# Side-chain recognition in a minibinder for a Chloroflexota O-methyltransferase

The target was an O-methyltransferase domain-containing protein from Chloroflexota, possibly represented here by a single domain. The site included a glycine-rich loop, an adjacent helix and the amino terminus. A 66-residue minibinder addressed it with two helices.

Target sequence: MATGRILPTRYDFSAYRTLLDLGGGSGGLAIGVTEECPHIHATVGDLPEVLAIAQRFIAETGANDRVSVMAADVLSGSINGSFDAVVMCNFIQVFSQDEARRAIKNVIKAVEPGGKLYIVGRVLDDDHLSPASALNSNLFFLNIYDGGQAHTERQHLEWSTDAGFESIKRDVMPDGRSVIVARRPL

Starting binder: SIIDLRGLSKKQRRTVMRFYNKTYYDLVGDNDDDDDDDDDDDDDKREKALKKLLEMVEELVNLFQA

In silico complex, binder last:
């Protein structure tokens, strides 16, 4: 939820009416955004099994009238509709380079013309051992061997440009994660 | 208990890892506080958030294996 509260303080969300939290997990980011921006309706896009958990968490938090769920699969391109803002928070890092490229190519269609994509997470320029030291080591070692990785700033720039995004920039948050912001042209 | 991912497909394992990492920042990060003069109440909130996170991850694994 903290990430969702922080993004609207760093970027201008005043013109957005709809937001997709793609790969949103529990929906915490979407809940946080709608707390800061009551004018935004947020949708959590994920796999059906994840959405079952997210929907209960959204209900427990009292956010049912601000946050909804939608089945979405960015790799297949199965994403219904388009949104003023799309956020991928701690999402793209589980993909290979080819999959991350395909995800960004598929996601532009979910961003309204003139809207923006926000990619939040670690961008490769540092050692990534910190998350492993903070988490159950058995879970982390299994995940590390599945081909996920942090991707470079240059890769994000290349993939977003090739997908048709413009005005691509990287910012660093106080917690050390990057935000890559990309605009879909009109 | 130990959450075992070995029975899941590649796509399912990636989904579980992503869910864990994203939800960690959303739940534990909200309660994470480096030396801000917190008392036992904030440490208790962090422990509750981690427990909730692990319950949600276990449920997700069970749904994939159902």
């Amino acid at each position: 939820m903290a990430t969702g509260r922080i993004l609207p303080t760093r970027y201008d969300f005043s013109a957005y009416r709809t937001l997709l939290d793609l790969g949103g997990g529990s929906g915490g980011l979407a809940i946080g955004v709608t707390e800061e921006c009551p004018h935004i309706h947020a949708t959590v896009g994920d796999l059906p099994e994840v959405l079952a958990i997210a929907q209960r968490f959204i209900a427990e938090t009292g956010a049912n009238d601000r946050v909804s769920v939608m089945a979405a699969d960015v790799l297949s391109g199965s994403i219904n509709g388009s949104f003023d803002a799309v956020v991928m928070c701690n999402f793209i890092q589980v993909f290979s380079q080819d999959e991350a490229r395909r995800a960004i190519k598929n996601v532009i269609k979910a961003v309204e013309p003139g809207g923006k994509l926000y990619i939040v997470g670690r961008v490769l320029d540092d050692d990534h051992l910190s998350p492993a030291s903070a988490l159950n080591s058995n879970l982390f070692f299994l995940n590390i061997y599945d081909g996920g990785q942090a991707h470079t700033e240059r890769q994000h720039l290349e993939w977003s440009t090739d997908a048709g995004f413009e005005s691509i920039k990287r910012d660093v948050m106080p917690d050390g994660r990057s935000v890559i912001v990309a605009r879909r042209p009109l | 208990s130990i959450i075992d991912l070995r029975g899941l497909s590649k796509k399912q394992r990636r989904t579980v890892m992503r869910f864990y990492n994203k939800t960690y920042y959303d739940l534990v990060g909200d309660n994470d506080d480096d030396d801000d003069d917190d008392d036992d109440d904030d440490d208790d909130k962090r422990e509750k958030a981690l427990k909730k996170l692990l319950e949600m991850v276990e449920e997700l694994v069970n749904l994939f294996q159902a």

All structures, and all gains, losses and ties, were computed rather than measured. Each candidate carried mutations in the binder and was compared with the incumbent, the best design up to that point.

## L63->S

The predicted affinity class for L63->S was compromised. Leucine, in the binder's second helix, had packed against target E49 and I53, whereas serine only grazed E49. The small polar side chain probably left the nonpolar surface of I53 less well covered.

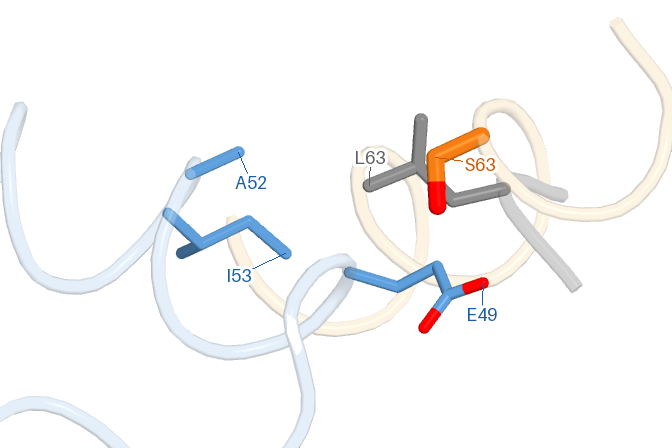
L63->S near target E49, A52 and I53, with the old side chain gray, the new one orange and target residues blue. Throughout, dashed lines are the polar contacts of just the one model drawn; the description keeps to bonds found in a majority of the models.

## K22->D + L60->D

With K22->D + L60->D, binding was predicted to be far weaker. In the first helix, K22 had lain against target G23 and G24 and hydrogen-bonded to the C89 backbone. In the second, L60 had rested on target E49, V50 and I53. No reliable pose emerged. Either carboxylate might have been repelled, by target D21 or E49 respectively, but their effects could not be separated.

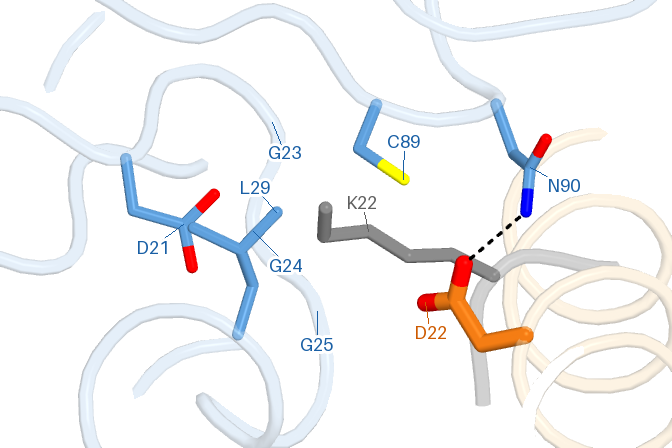
K22->D beside target D21, G23, G24 and C89.

## R18->H + D26->S

The model indicated that R18->H + D26->S weakened the interface. Histidine, in the first helix, kept arginine's contacts with target G23, F91 and V94 and reached the N90 backbone, but lost the salt bridge to D46. Serine gave up aspartate's hydrogen bonds to target M1 and its packing on G28. Either loss could have outweighed a new hydrogen bond from binder N21 to target Y145.

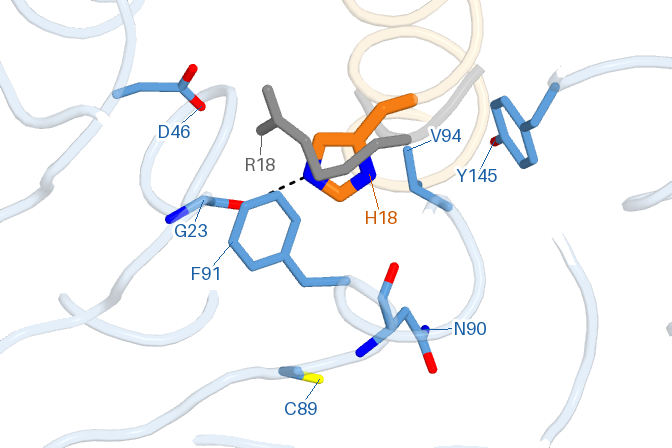
R18->H among target G23, D46, N90, F91 and V94.

## K22->L

For K22->L, predicted affinity was essentially unaltered. Leucine exchanged lysine's glycine contacts and backbone hydrogen bond for packing on target C89 and N90, while binder R14 gained contact with target Y145. A positive charge therefore seemed dispensable here.

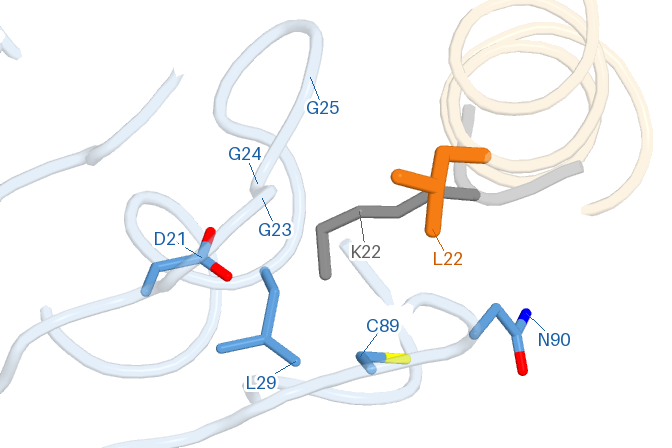
K22->L near target G23, G24, C89 and N90.

## K22->R + R46->Y

The K22->R + R46->Y candidate was expected to bind about as strongly as the incumbent. R22 formed a salt bridge with target D21 and hydrogen bonds to the G23 and C89 backbones. Position 46, in the second helix, had no lasting contact either way. Binder T23 lost its packing on target S26, and binder D26 a hydrogen bond to target M1, perhaps offsetting the gains.

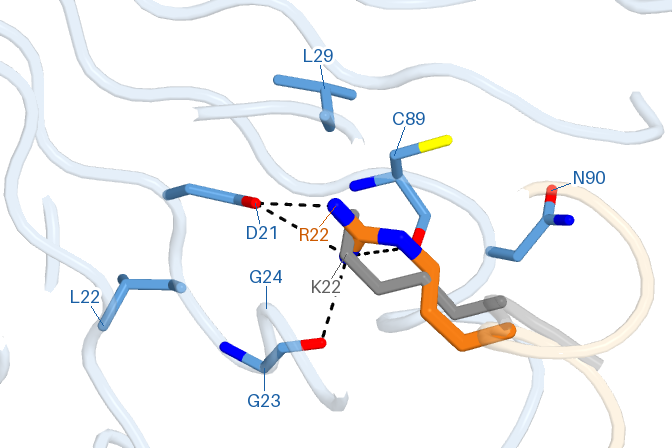
K22->R beside target D21, G23, G24, L29 and C89.

## R6->W + L60->N

According to the model, R6->W + L60->N greatly weakened the interface, and the binder could not be placed with confidence. Loop residue R6 had made no steady contact, so suspicion fell on the polar amide replacing leucine against target V50 and I53, although the pair did not isolate it.

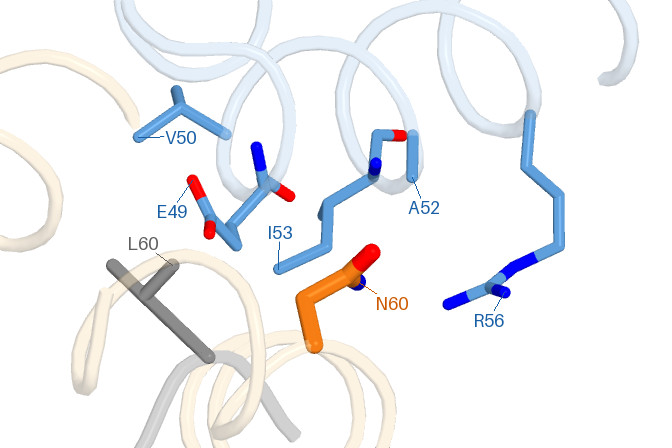
L60->N, laid onto the earlier design's pose, near target E49, V50 and I53.

## L60->R

Predicted affinity for L60->R was severely compromised, again without a dependable pose. Arginine might in principle have paired with target E49, but this single mutation sufficed for a large loss. Together with the aspartate and asparagine candidates, it suggested that the patch at target V50 and I53 needed a nonpolar partner.

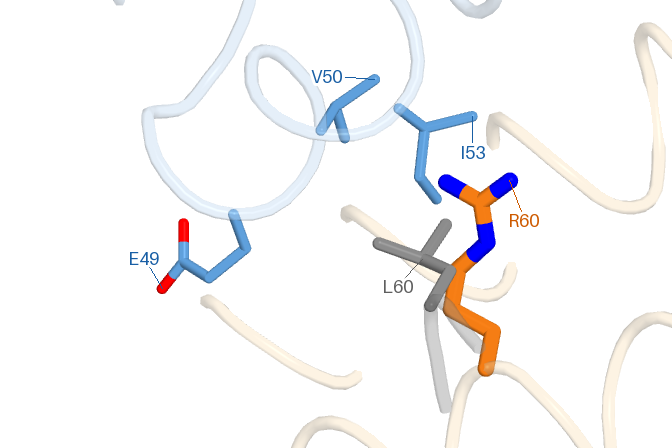
L60->R facing target E49, V50 and I53.

## L5->Y

With L5->Y, the binder was predicted to bind about as well as the incumbent. Neither side chain at this loop position engaged the target steadily, so the aromatic ring apparently had little to contribute.

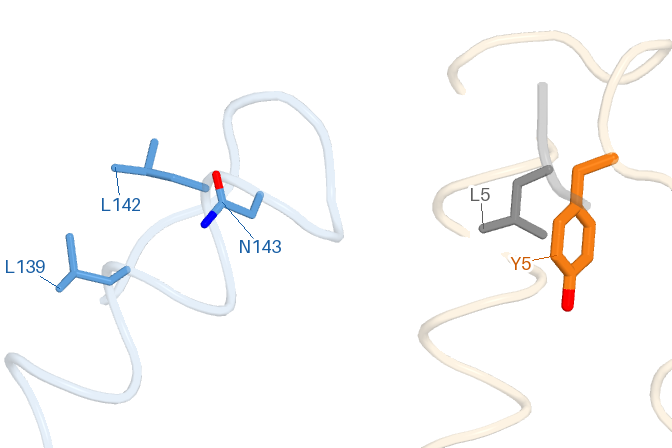
L5->Y with target L139, L142 and N143.

## D26->E

In the model, D26->E strengthened the interface, and this candidate became the incumbent. Glutamate retained the backbone-to-backbone hydrogen bond with target M1 and the packing on G28, but dropped aspartate's other bond to M1. Its extra methylene may have seated the carboxylate more comfortably, though the contacts did not explain the gain.

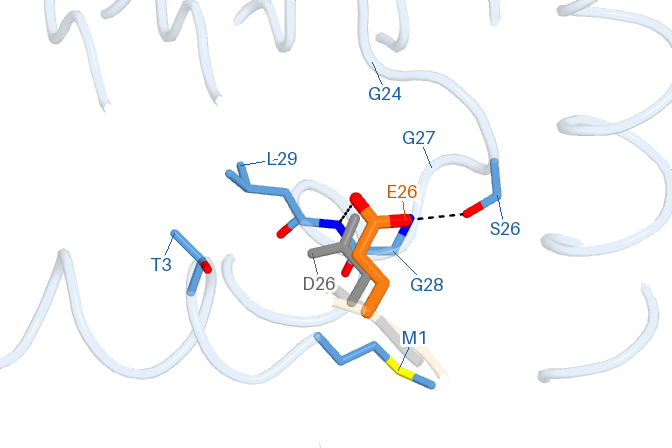
D26->E near target M1, T3, G28 and L29.

## D30->P

D30->P left the predicted affinity class unaltered. The aspartate, in the loop after the first helix, had hydrogen-bonded to the backbones of target M1 and A2. Proline made no steady contact, so those bonds appeared expendable.

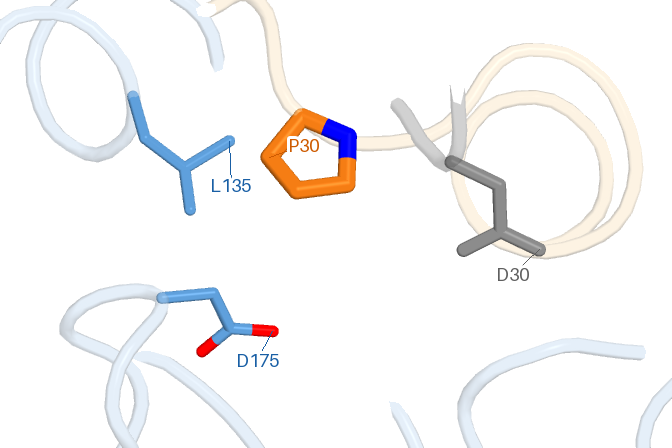
D30->P, with the old binder laid onto the new pose, near target L135 and D175.

## K10->N + T15->V

Evaluation of K10->N + T15->V predicted binding comparable to the incumbent's. In the first helix, asparagine lost lysine's marginal contact with target D146, while valine packed on target L47 as the similarly shaped threonine had. Binder R14 lost contact with target F95. Shape seemed to matter more at position 15 than the hydroxyl.

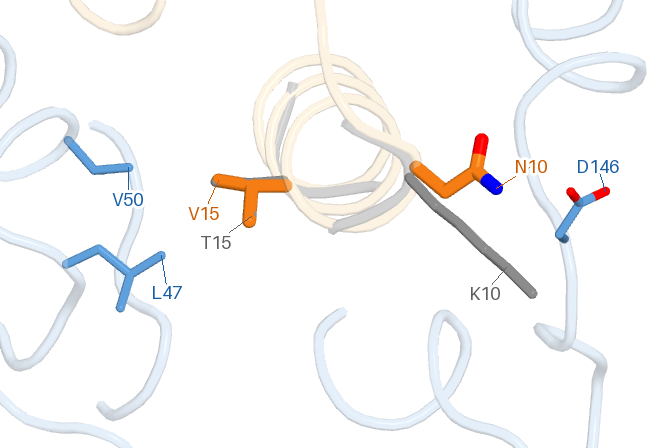
K10->N + T15->V with target L47, V50 and D146.

## K22->S + T23->N

The model had K22->S + T23->N weakening the interface. Serine kept the hydrogen bond to target C89 but lost the glycine packing and the D21 salt bridge that lysine made in this incumbent. N23 added hydrogen bonds to threonine's packing on target S26, and binder E26 gained contacts with target M1 and A2. More hydrogen bonding at position 23 did not yield a better candidate, though which mutation caused the loss remained unclear.

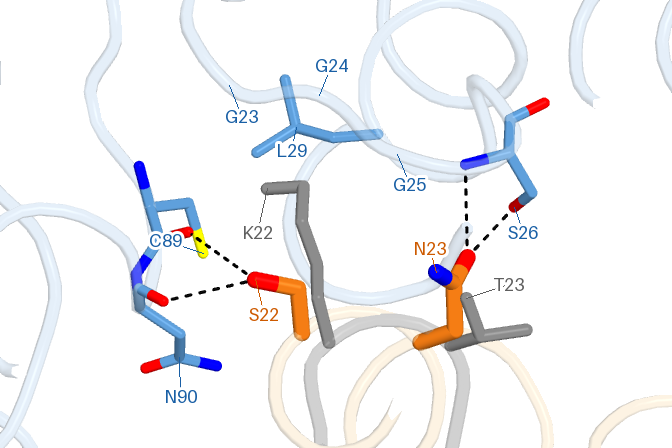
K22->S + T23->N beside target G23, G24, S26 and C89.

## K10->G + E26->P

Computed affinity for K10->G + E26->P was heavily compromised. Glycine removed only a glancing contact with target D146, whereas proline lost glutamate's hold on target M1 and G28. Binder Y25 and L27 also parted from target R177 and F57, respectively. Proline lacks a backbone amide hydrogen and plausibly distorted the helix end, although glycine could also have destabilized the helix.

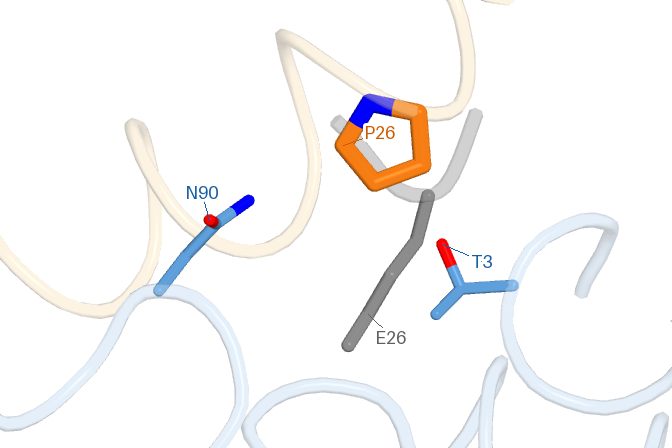
E26->P, with the old binder laid onto the new pose, near target T3 and N90.

## Y24->W + D30->P

The Y24->W + D30->P candidate was predicted to bind more strongly and became the incumbent, retaining E26. Position 24, in the first helix, had no steady target contact before or after, and P30 traded aspartate's bonds to target M1 and A2 for a brush with D175. Binder Y25 gained a hydrogen bond to target R122, while K22 hydrogen-bonded to the target G23 backbone instead of packing there, and packed on C89. Because D30->P alone had been neutral, tryptophan probably helped indirectly, by itself or together with proline.

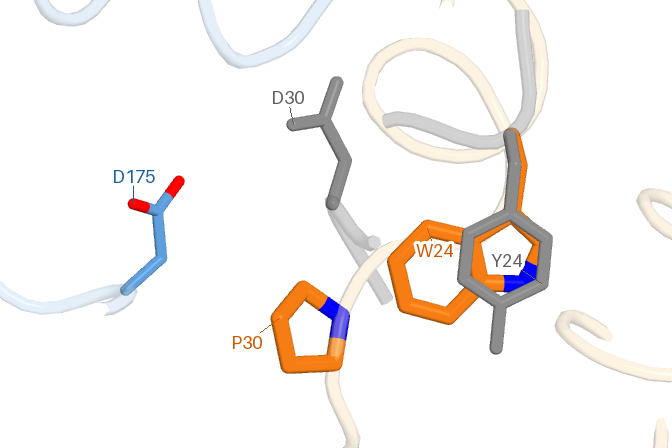
Y24->W + D30->P, with the old binder laid onto the new pose, near target D175.

## K22->N + E59->D

The model found that K22->N + E59->D left interface strength intact. N22 kept only the hydrogen bond to target C89. D59, in the second helix, preserved the salt bridge to target R56 but no longer reached I53. Binder R18 gained a bond to the target G23 backbone, while binder K11 lost its salt bridge to target D73. Even a short neutral residue could apparently serve at position 22.

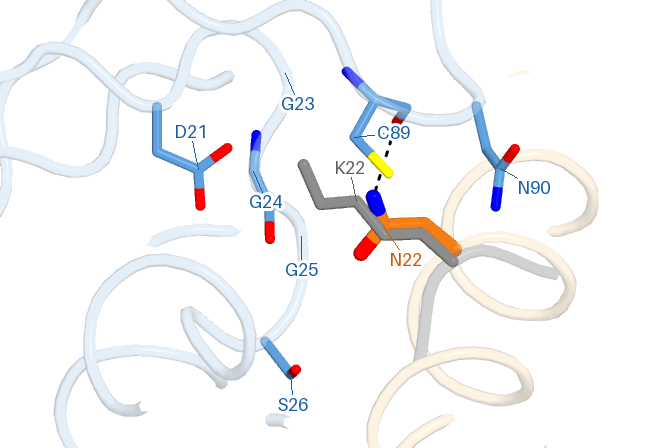
K22->N beside target D21, G23, G24 and C89.

## E59->T

Predicted affinity after E59->T was little changed. Threonine kept the packing on target I53 but gave up the R56 salt bridge, suggesting that this ion pair was optional. Binder K10 gained a bond to the target D146 backbone, while binder M17 and Y25 lost their contacts with target I144 and Y145 and their bond to R122, respectively.

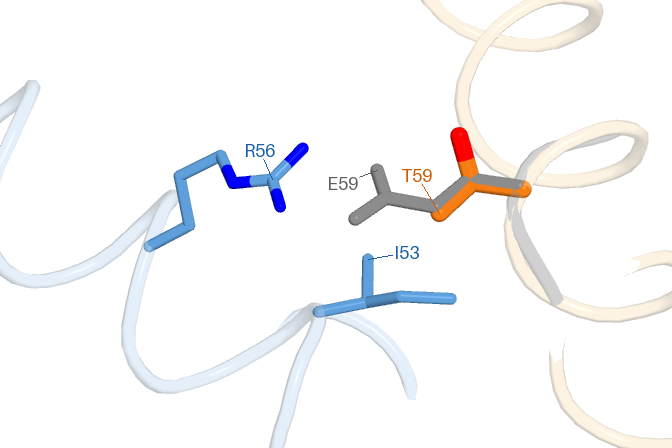
E59->T facing target I53 and R56.

## D34->N + E59->D

With D34->N + E59->D, expected binding roughly matched the incumbent's. Loop position 34 made no steady contact in either form. D59 again held target R56 while releasing I53, so neither of glutamate's contacts seemed individually necessary.

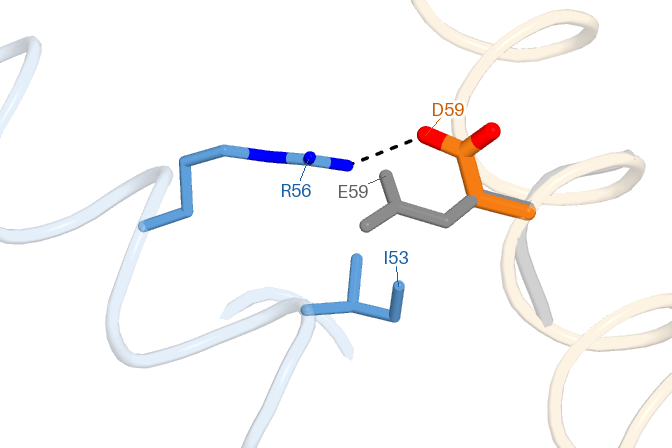
E59->D facing target I53 and R56.

## The final design

The best design combined Y24->W + D26->E + D30->P. It was predicted to bind more strongly than the starting binder, with a confidently modelled interface in which E26 also hydrogen-bonded to target A2 and T3.

Final binder: SIIDLRGLSKKQRRTVMRFYNKTWYELVGPNDDDDDDDDDDDDDKREKALKKLLEMVEELVNLFQA

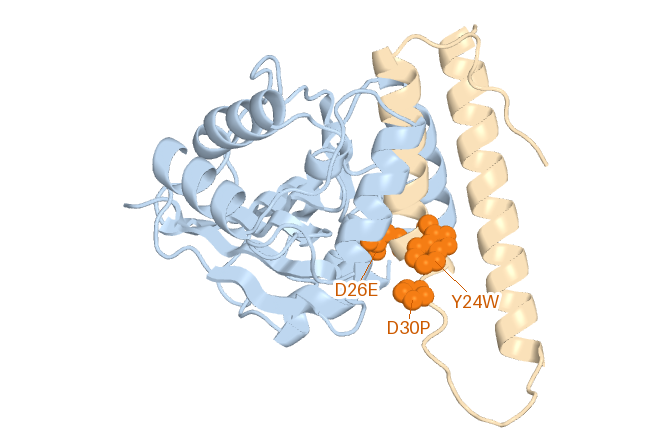
The final complex, with the target pale blue, the binder pale orange and side chains that differ from the start as orange spheres.

## What the target asked of a binder

The predictions favored nonpolar coverage of target V50 and I53, above all by binder L60, supported by L63. Binder F19 and M56 shared that surface but were never varied. Charged or polar replacements at position 60, and serine at 63, were the changes to avoid there.

Along the first helix, the predictions favored glutamate at 26 against the target's amino terminus, and tryptophan at 24 when accompanied by P30. Arginine at 18, paired with target D46, was prudent to keep. Serine or proline at 26 and histidine at 18 appeared only in double mutants predicted to bind more weakly, as did aspartate or serine at 22.

Position 22 otherwise accepted lysine, arginine, leucine or asparagine, position 15 threonine or valine, and position 59 glutamate, aspartate or threonine. Across these candidates, preserving the hydrophobic patch mattered more to predicted binding than accumulating polar contacts.